Researcher: The target is 15,16-dihydrobiliverdin:ferredoxin oxidoreductase from Chloracidobacterium.

Target sequence: MLEAKPKDVVGWTLPMAEARLGDLDWQREARPDEFRRAVFGEGAKRLWVTADGWQLAGGRLSARYARIQTALADVATLMVYPTASPDRLPVFACEWVILGDRAHVLVLDVECVGNAADRLRERARSVLMPLHARYADALPLPDDLPPWFAEIREAWALFTSGDLTRLAVMQQAFEAYLQATVENLYRPELAHAQAGDEHPAVTAYKQHHAAHSPGYALLAPKAGEVWTRAFLWEWHFGPLHPPA

Starting minibinder: MTEEESIRSRQERAEALMRILVEEYPDLLDDEDVRDELRYLFKFLAAIYPGIDDPEEAREFVDELLAEV

This is the structural model for those sequences.
Amino acid sequence: MLEAKPKDVVGWTLPMAEARLGDLDWQREARPDEFRRAVFGEGAKRLWVTADGWQLAGGRLSARYARIQTALADVATLMVYPTASPDRLPVFACEWVILGDRAHVLVLDVECVGNAADRLRERARSVLMPLHARYADALPLPDDLPPWFAEIREAWALFTSGDLTRLAVMQQAFEAYLQATVENLYRPELAHAQAGDEHPAVTAYKQHHAAHSPGYALLAPKAGEVWTRAFLWEWHFGPLHPPA
Amino acid sequence: MTEEESIRSRQERAEALMRILVEEYPDLLDDEDVRDELRYLFKFLAAIYPGIDDPEEAREFVDELLAEV
Repeated sequence: MLEAKPKDVVGWTLPMAEARLGDLDWQREARPDEFRRAVFGEGAKRLWVTADGWQLAGGRLSARYARIQTALADVATLMVYPTASPDRLPVFACEWVILGDRAHVLVLDVECVGNAADRLRERARSVLMPLHARYADALPLPDDLPPWFAEIREAWALFTSGDLTRLAVMQQAFEAYLQATVENLYRPELAHAQAGDEHPAVTAYKQHHAAHSPGYALLAPKAGEVWTRAFLWEWHFGPLHPPA
Repeated sequence: MTEEESIRSRQERAEALMRILVEEYPDLLDDEDVRDELRYLFKFLAAIYPGIDDPEEAREFVDELLAEV
């Protein structure tokens, strides 16, 4: 019998992120309460949404967290974006999709999205390929990657599925990748990075995710199309304008 | 793969999961709300998942979900 409480498997995501990001001038962004916490449906069909966002490092980075749960599913995503300086600072991205006791999508990447990010990509490779080598055998890449990921992945990306033992390995990789990103890719560059308006390459990256987000399929049947489009485009991947 | 072909392929995977559920566990799905919720979650999973192409893996997945029901 399904109970009316959220499945809780990946709740460690935000606390672990705060442990590594918290001293980067972590400042919560204001948002409408309806996008911070929402509940849709009843009984066995209930869905819970928790979301939040921050500016980091004086506005040189921005972060978005979303957690979507049902009685059977637990989905969490954390994104940290550069703002004005994507040629110096990478995107940190992860997503976990748990259904039952199986992780169907485990994604962890550090992506260099700037138009002139070759130097950043070389630095990221030197930092992250050793970590990738540590974890890749336990987190095997599937033969057939979804197009939305294959188009943007870096060589050190981890993408896999499996049981909760494999999820535990991904949790270790998440902590290691996040720590390495903060200490070796963010901190050394912050003095040279600009705060300010979002660079068009970051906007395009976010538009790609908003347009292809499987979160629409999870949210829209429960929350309706209007709330879902506003959540994904204006808030979670925002600020963006949905297409007409 | 075109967007239209990709959508069709994902829908076919979701239907394969539902076929296993209906054919192999008909008595356990008497609750319409549980059946609707599983169909909804399979459609979501098919939107992002590269696929459960192995029938035995699909059965194990369905078994795991039913153990929580």

Modeller: All structures and binding changes here come from computer prediction, not lab measurement.

Researcher: Is the binder variant with I20M and E24S an improvement over the starting design?

Modeller: Yes, a predicted improvement, and both edits carry forward. Neither original residue, both in the first helix, holds a steady contact. M20 now reaches target R102, while S24 stays free. Binder R10, L21 and Y25 also gain contacts, suggesting a better-seated helix, though neither edit can take sole credit.

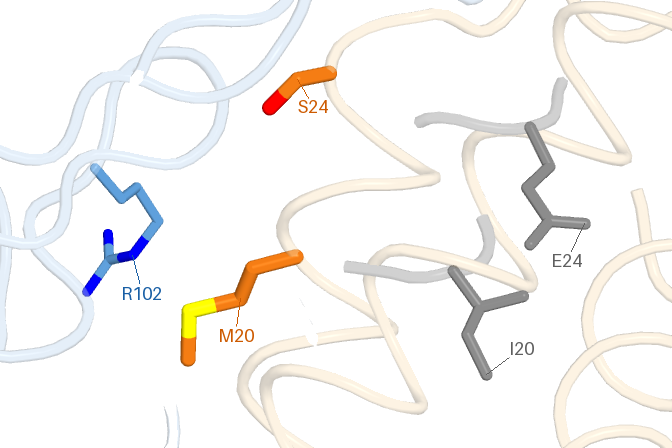
I20M and E24S near target R102, with the old binder overlaid on the new pose, old side chains gray, new ones orange and target residues blue. The close-ups each come from a single predicted structure, whose polar contacts are dashed; the text counts only contacts that most of the models share.

Researcher: I'm worried F44R might wreck binding. Should I be?

Modeller: Yes, binding is predicted to worsen greatly. F44, in the second helix, nestles among target V75, V97, P214 and L218. Arginine touches only A217 and L218, and its charge probably suits this hydrophobic patch poorly.

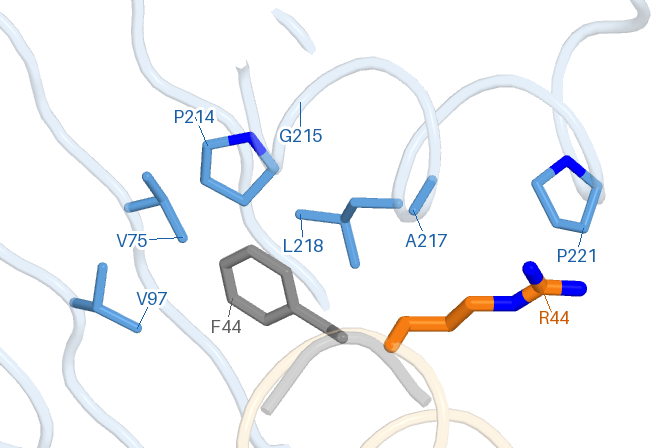
F44R with target V75, V97, P214, A217 and L218.

Researcher: I'm planning to introduce Y25F and L41K. What happens to binding?

Modeller: Predicted binding falls sharply. Binder Y25, in the loop after the first helix, and L41, in the second helix, both lean on target L72. The variant has no reliable placement, so its contacts are unknown. Lysine in a nonpolar site is a plausible cause, but losing the tyrosine hydroxyl could also matter.

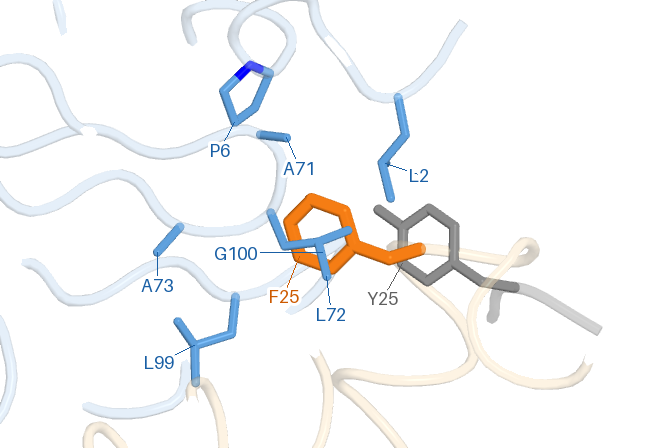
Y25F near target L72 and G100, with the variant overlaid on the earlier design's pose.

Researcher: I'm tempted to drop L21Y with D33T from the panel. Would I miss a better binder?

Modeller: No, drop it; predicted binding declines. Binder L21 rests against target L99, a contact the bulkier tyrosine loses. T33 still touches target K45 but cannot form the aspartate's salt bridge. The pose shifts too, and either edit could be responsible.

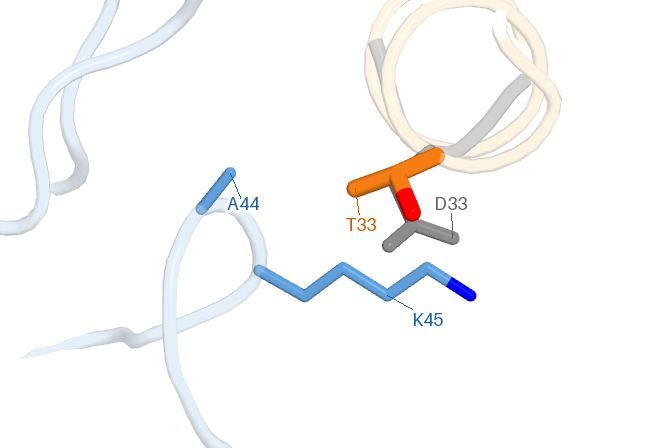
D33T beside target A44 and K45.

Researcher: With P50G, is binding tightened or loosened?

Modeller: Tightened, the prediction suggests, so G50 joins the best design so far. Proline, just past the second helix, lies against target P147, whereas glycine only grazes P146. Binder R10, L17 and M20 find new partners in target P146, S161 and A103, while some older contacts go. A more flexible loop may let the helices settle differently.

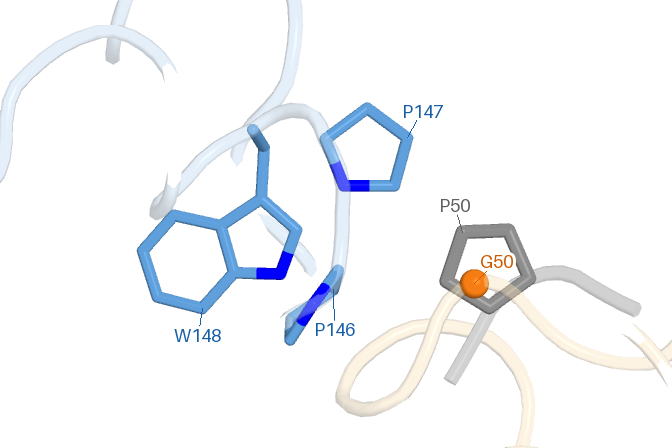
P50G near target P146, P147 and W148.

Researcher: Does E23K with S24A improve on the best design so far?

Modeller: No, it's predicted to be on par. Binder position 23 loses a faint contact with target R102. Alanine gives up the serine's hydrogen bond to target D101 but touches R102, which may be an even trade.

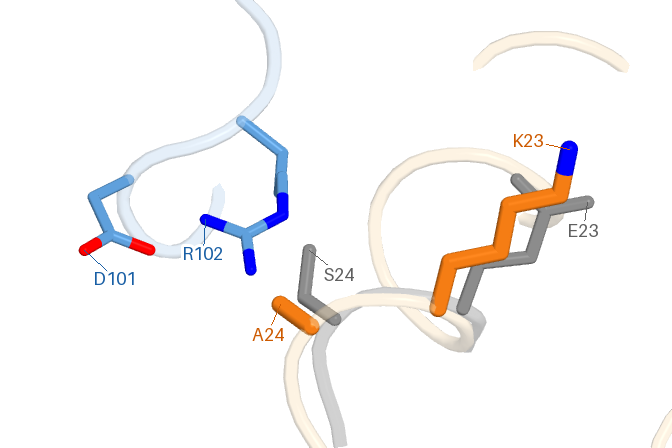
S24A and E23K beside target D101 and R102.

Researcher: Should I worry about S6D?

Modeller: No, it seems to leave predicted binding alone. Early in the first helix, a hydrogen bond to target D144 gives way to two negative charges close together. That sounds unfavorable, and the contacts don't clearly explain the tolerance.

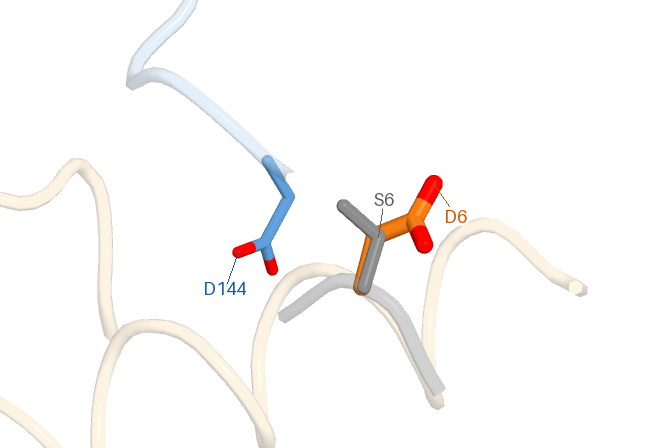
S6D beside target D144.

Researcher: What happens if I introduce L28D and Y49F?

Modeller: Predicted binding increases, and both edits carry forward. In the loop, D28 keeps the leucine's contact with target L2 and adds a hydrogen bond to the backbone of target M1. F49, ending the second helix, loses the tyrosine's hydrogen bond to target S161 but touches V105 as well as F159. Either the new polar anchor or the wider hydrophobic contact could explain the gain.

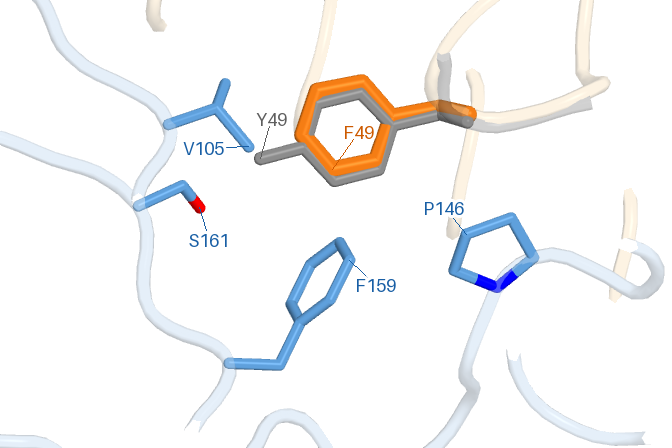
Y49F among target V105, P146, F159 and S161.

Researcher: Would skipping S9K mean missing a better binder?

Modeller: No, binding is expected to decline. Serine only brushes target D144, while lysine forms a salt bridge with D143. Further along the first helix, however, L17 and M20 lose target A103. The new charge pair may come at the expense of the helix's fit.

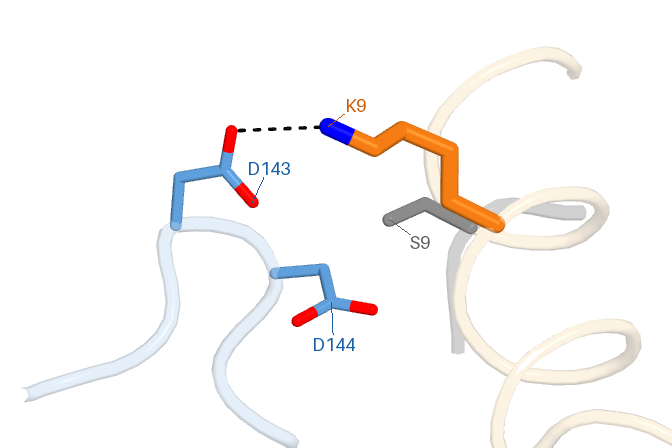
S9K near target D143 and D144.

Researcher: Does Y25G tighten or loosen binding?

Modeller: It loosens it greatly in the prediction. The tyrosine spans target L2, L72 and G100, and glycine holds none of them. Binder L17 and M20 also lose target A103, so the ring probably helps position the neighboring helix.

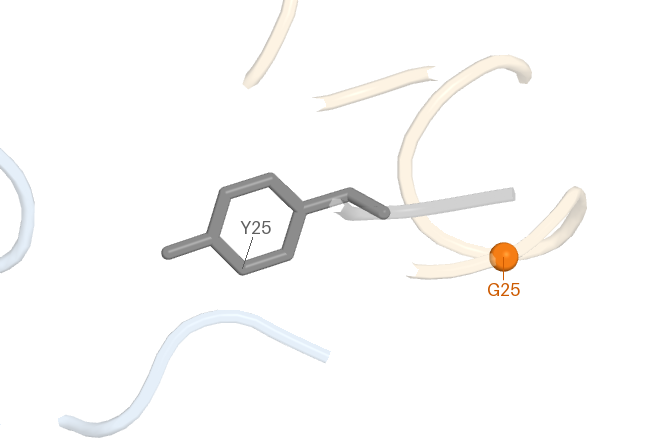
Y25G, with the old binder overlaid on the new pose and no target residue close enough to draw.

Researcher: Is S9K together with R13I better than the best design so far?

Modeller: No, they're predicted to be about level. K9 again pairs with target D143. Binder R13 rests on target P142, whereas isoleucine only skims P142 and S161. Since S9K alone fares worse, R13I appears to offset it, perhaps by removing a nearby positive charge.

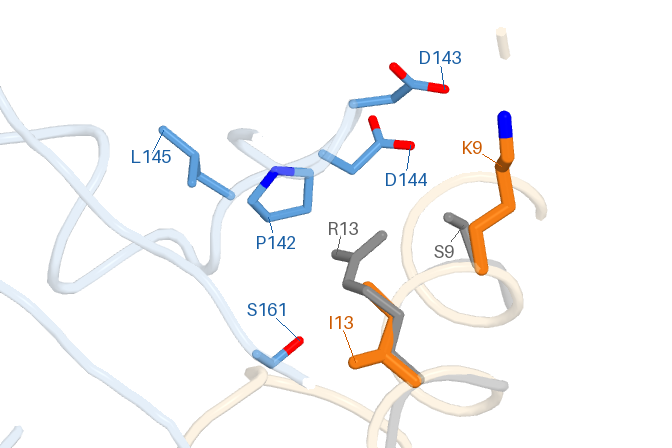
R13I and S9K near target P142, D143, D144 and S161.

Researcher: Could R10I with D28M damage binding?

Modeller: Yes, predicted binding is far worse. Binder R10 lies along target D144 and P147, but the shorter isoleucine hardly reaches D144. M28 touches target M1 and L2 without the aspartate's hydrogen bond, and binder S24 loses its bond to target D101. Both edited sites lose something, so the blame can't be divided.

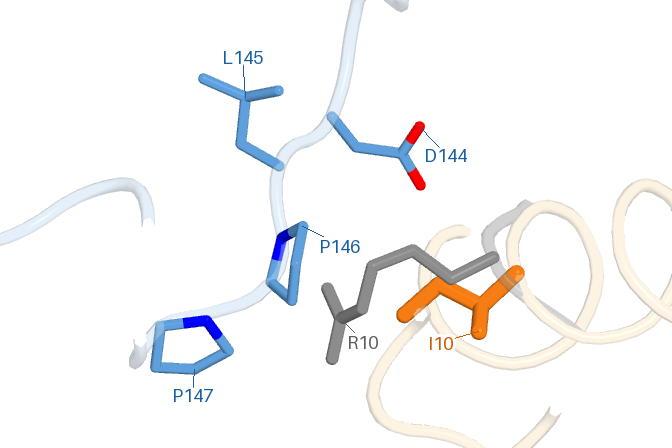
R10I beside target D144, L145, P146 and P147.

Researcher: Suppose I introduce D33N and L38M. What happens?

Modeller: Predicted binding stays put. In the second helix, N33 still touches target K45 without the salt bridge, and M38 takes over the leucine's contact with target L72. That bridge looks dispensable here, perhaps because binder D36 also pairs with K45.

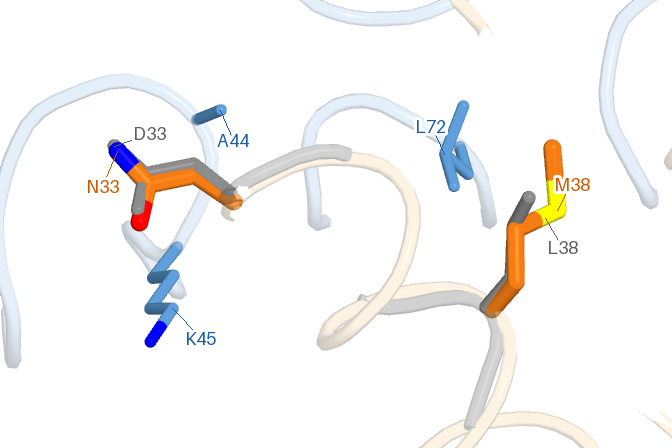
D33N and L38M with target A44, K45 and L72.

Researcher: Would I lose a better binder by leaving out I48H?

Modeller: No, predicted binding drops steeply. Binder I48 sits against target V97, V105 and P214. Histidine keeps these neighbors and adds a hydrogen bond to target E95, but binder L17 and M20 lose target A103. A flat, polar ring probably fits this greasy site poorly, despite the extra bond.

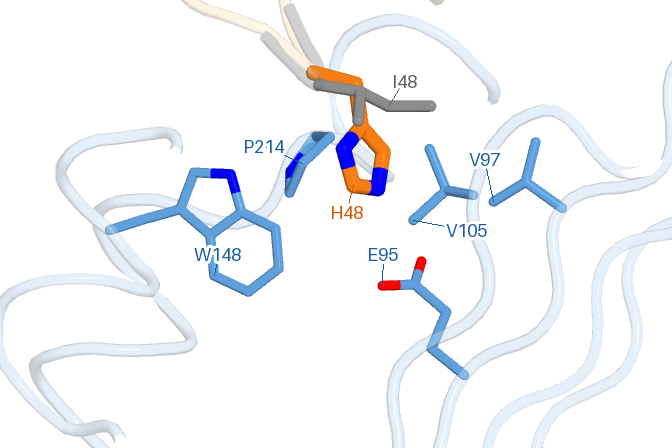
I48H among target E95, V97, V105, W148 and P214.

Researcher: With S9N and M20V, is binding tighter or looser?

Modeller: Looser, going by the prediction. N9, like serine, scarcely meets target D144. Binder M20 reaches target A103, G162 and D163, whereas valine touches only R102, and binder E23 loses its salt bridge to R102. The shorter side chain is the likelier cause, though it isn't tested alone.

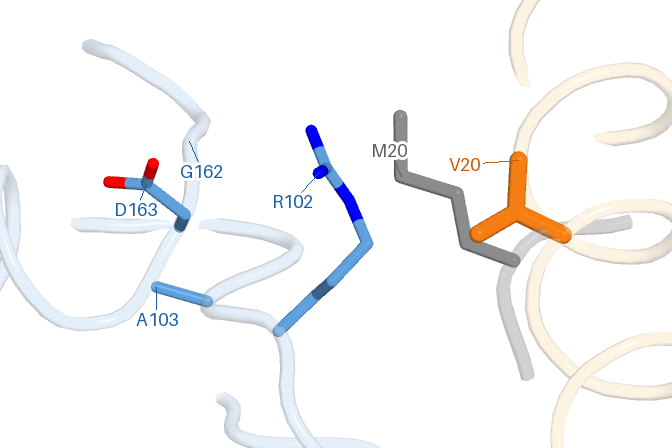
M20V near target R102, A103, G162 and D163.

Researcher: Does S6A with A47L beat the best design so far?

Modeller: No, it's a predicted step backward. Binder position 6 makes only glancing contact with target D144 either way. A47, in the second helix, fits against target P214, while leucine merely grazes W148, P214 and A217. Binder S24 also loses its contacts. The larger side chain may not seat well, though S6A could contribute.

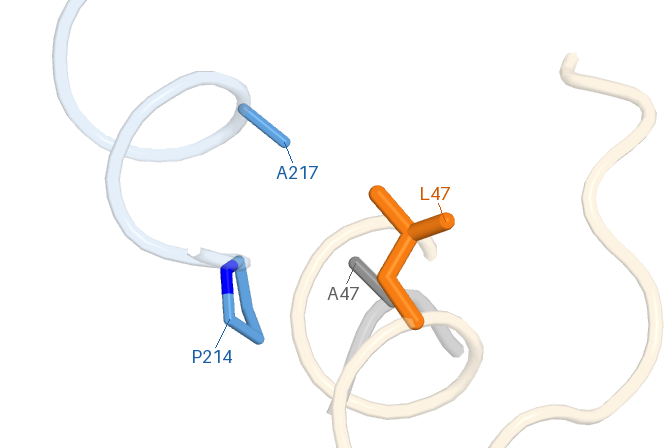
A47L beside target P214 and A217.

Researcher: Should I be concerned about R13K with K43R?

Modeller: No, binding is expected to stay about the same. K13 keeps the contact with target P142 and adds a salt bridge to D143, while binder position 43 still only brushes target A217. Both edits preserve charge, and the new bridge brings no evident net gain.

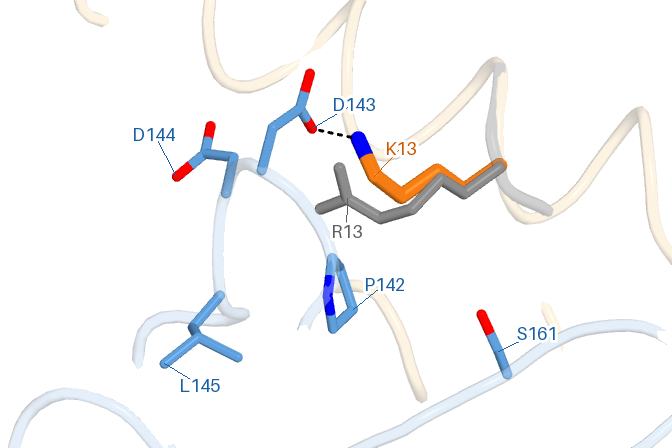
R13K near target P142, D143 and D144.

Researcher: What happens to binding with S24E and Y40I?

Modeller: It holds steady in the prediction. E24 keeps the serine's hydrogen bond to the target D101 backbone and adds one to the R102 backbone, but sits near D101's negative charge. I40, in the second helix, retains target L218 and P221, losing K222 and the tyrosine's hydrogen bond to the L218 backbone. Gains and losses may cancel, or both may be small.

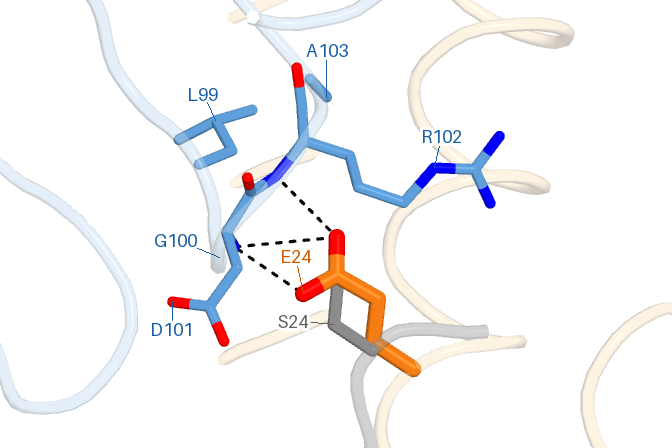
S24E beside target G100, D101 and R102.

Researcher: Which design is best overall?

Modeller: The one carrying I20M, E24S, L28D, Y49F and P50G. It is predicted to bind far better than the starting design, with a confidently modelled interface.

Final sequence: MTEEESIRSRQERAEALMRMLVESYPDDLDDEDVRDELRYLFKFLAAIFGGIDDPEEAREFVDELLAEV

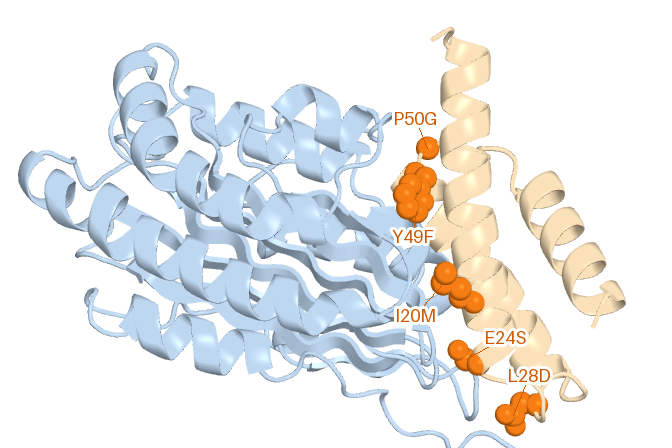
The final complex, with the target pale blue, the binder pale orange and side chains that differ from the start as orange spheres.

Researcher: So what does this target want from a binder?

Modeller: The predictions favor hydrophobic side chains at binder F44 and I48, facing the patch around target V97 and P214, and a ring at Y25 spanning target L2, L72 and G100. The single edits F44R, I48H and Y25G each cost a great deal. Flexible glycine is favored over proline at binder position 50.

Paired edits give less certain support for long side chains at binder M20 and R10, nonpolar L21, L41 and F49, a small A47, and D28 as a hydrogen-bond partner for the target's N-terminal backbone. Binder positions 13, 23, 24, 33, 38, 40 and 43 tolerate the combinations tried.

The predictions argue against putting charged or polar groups into the hydrophobic patch, removing the ring at binder position 25, or chasing salt bridges to target D143. An added polar contact seems to be worth little if it disturbs the surrounding fit.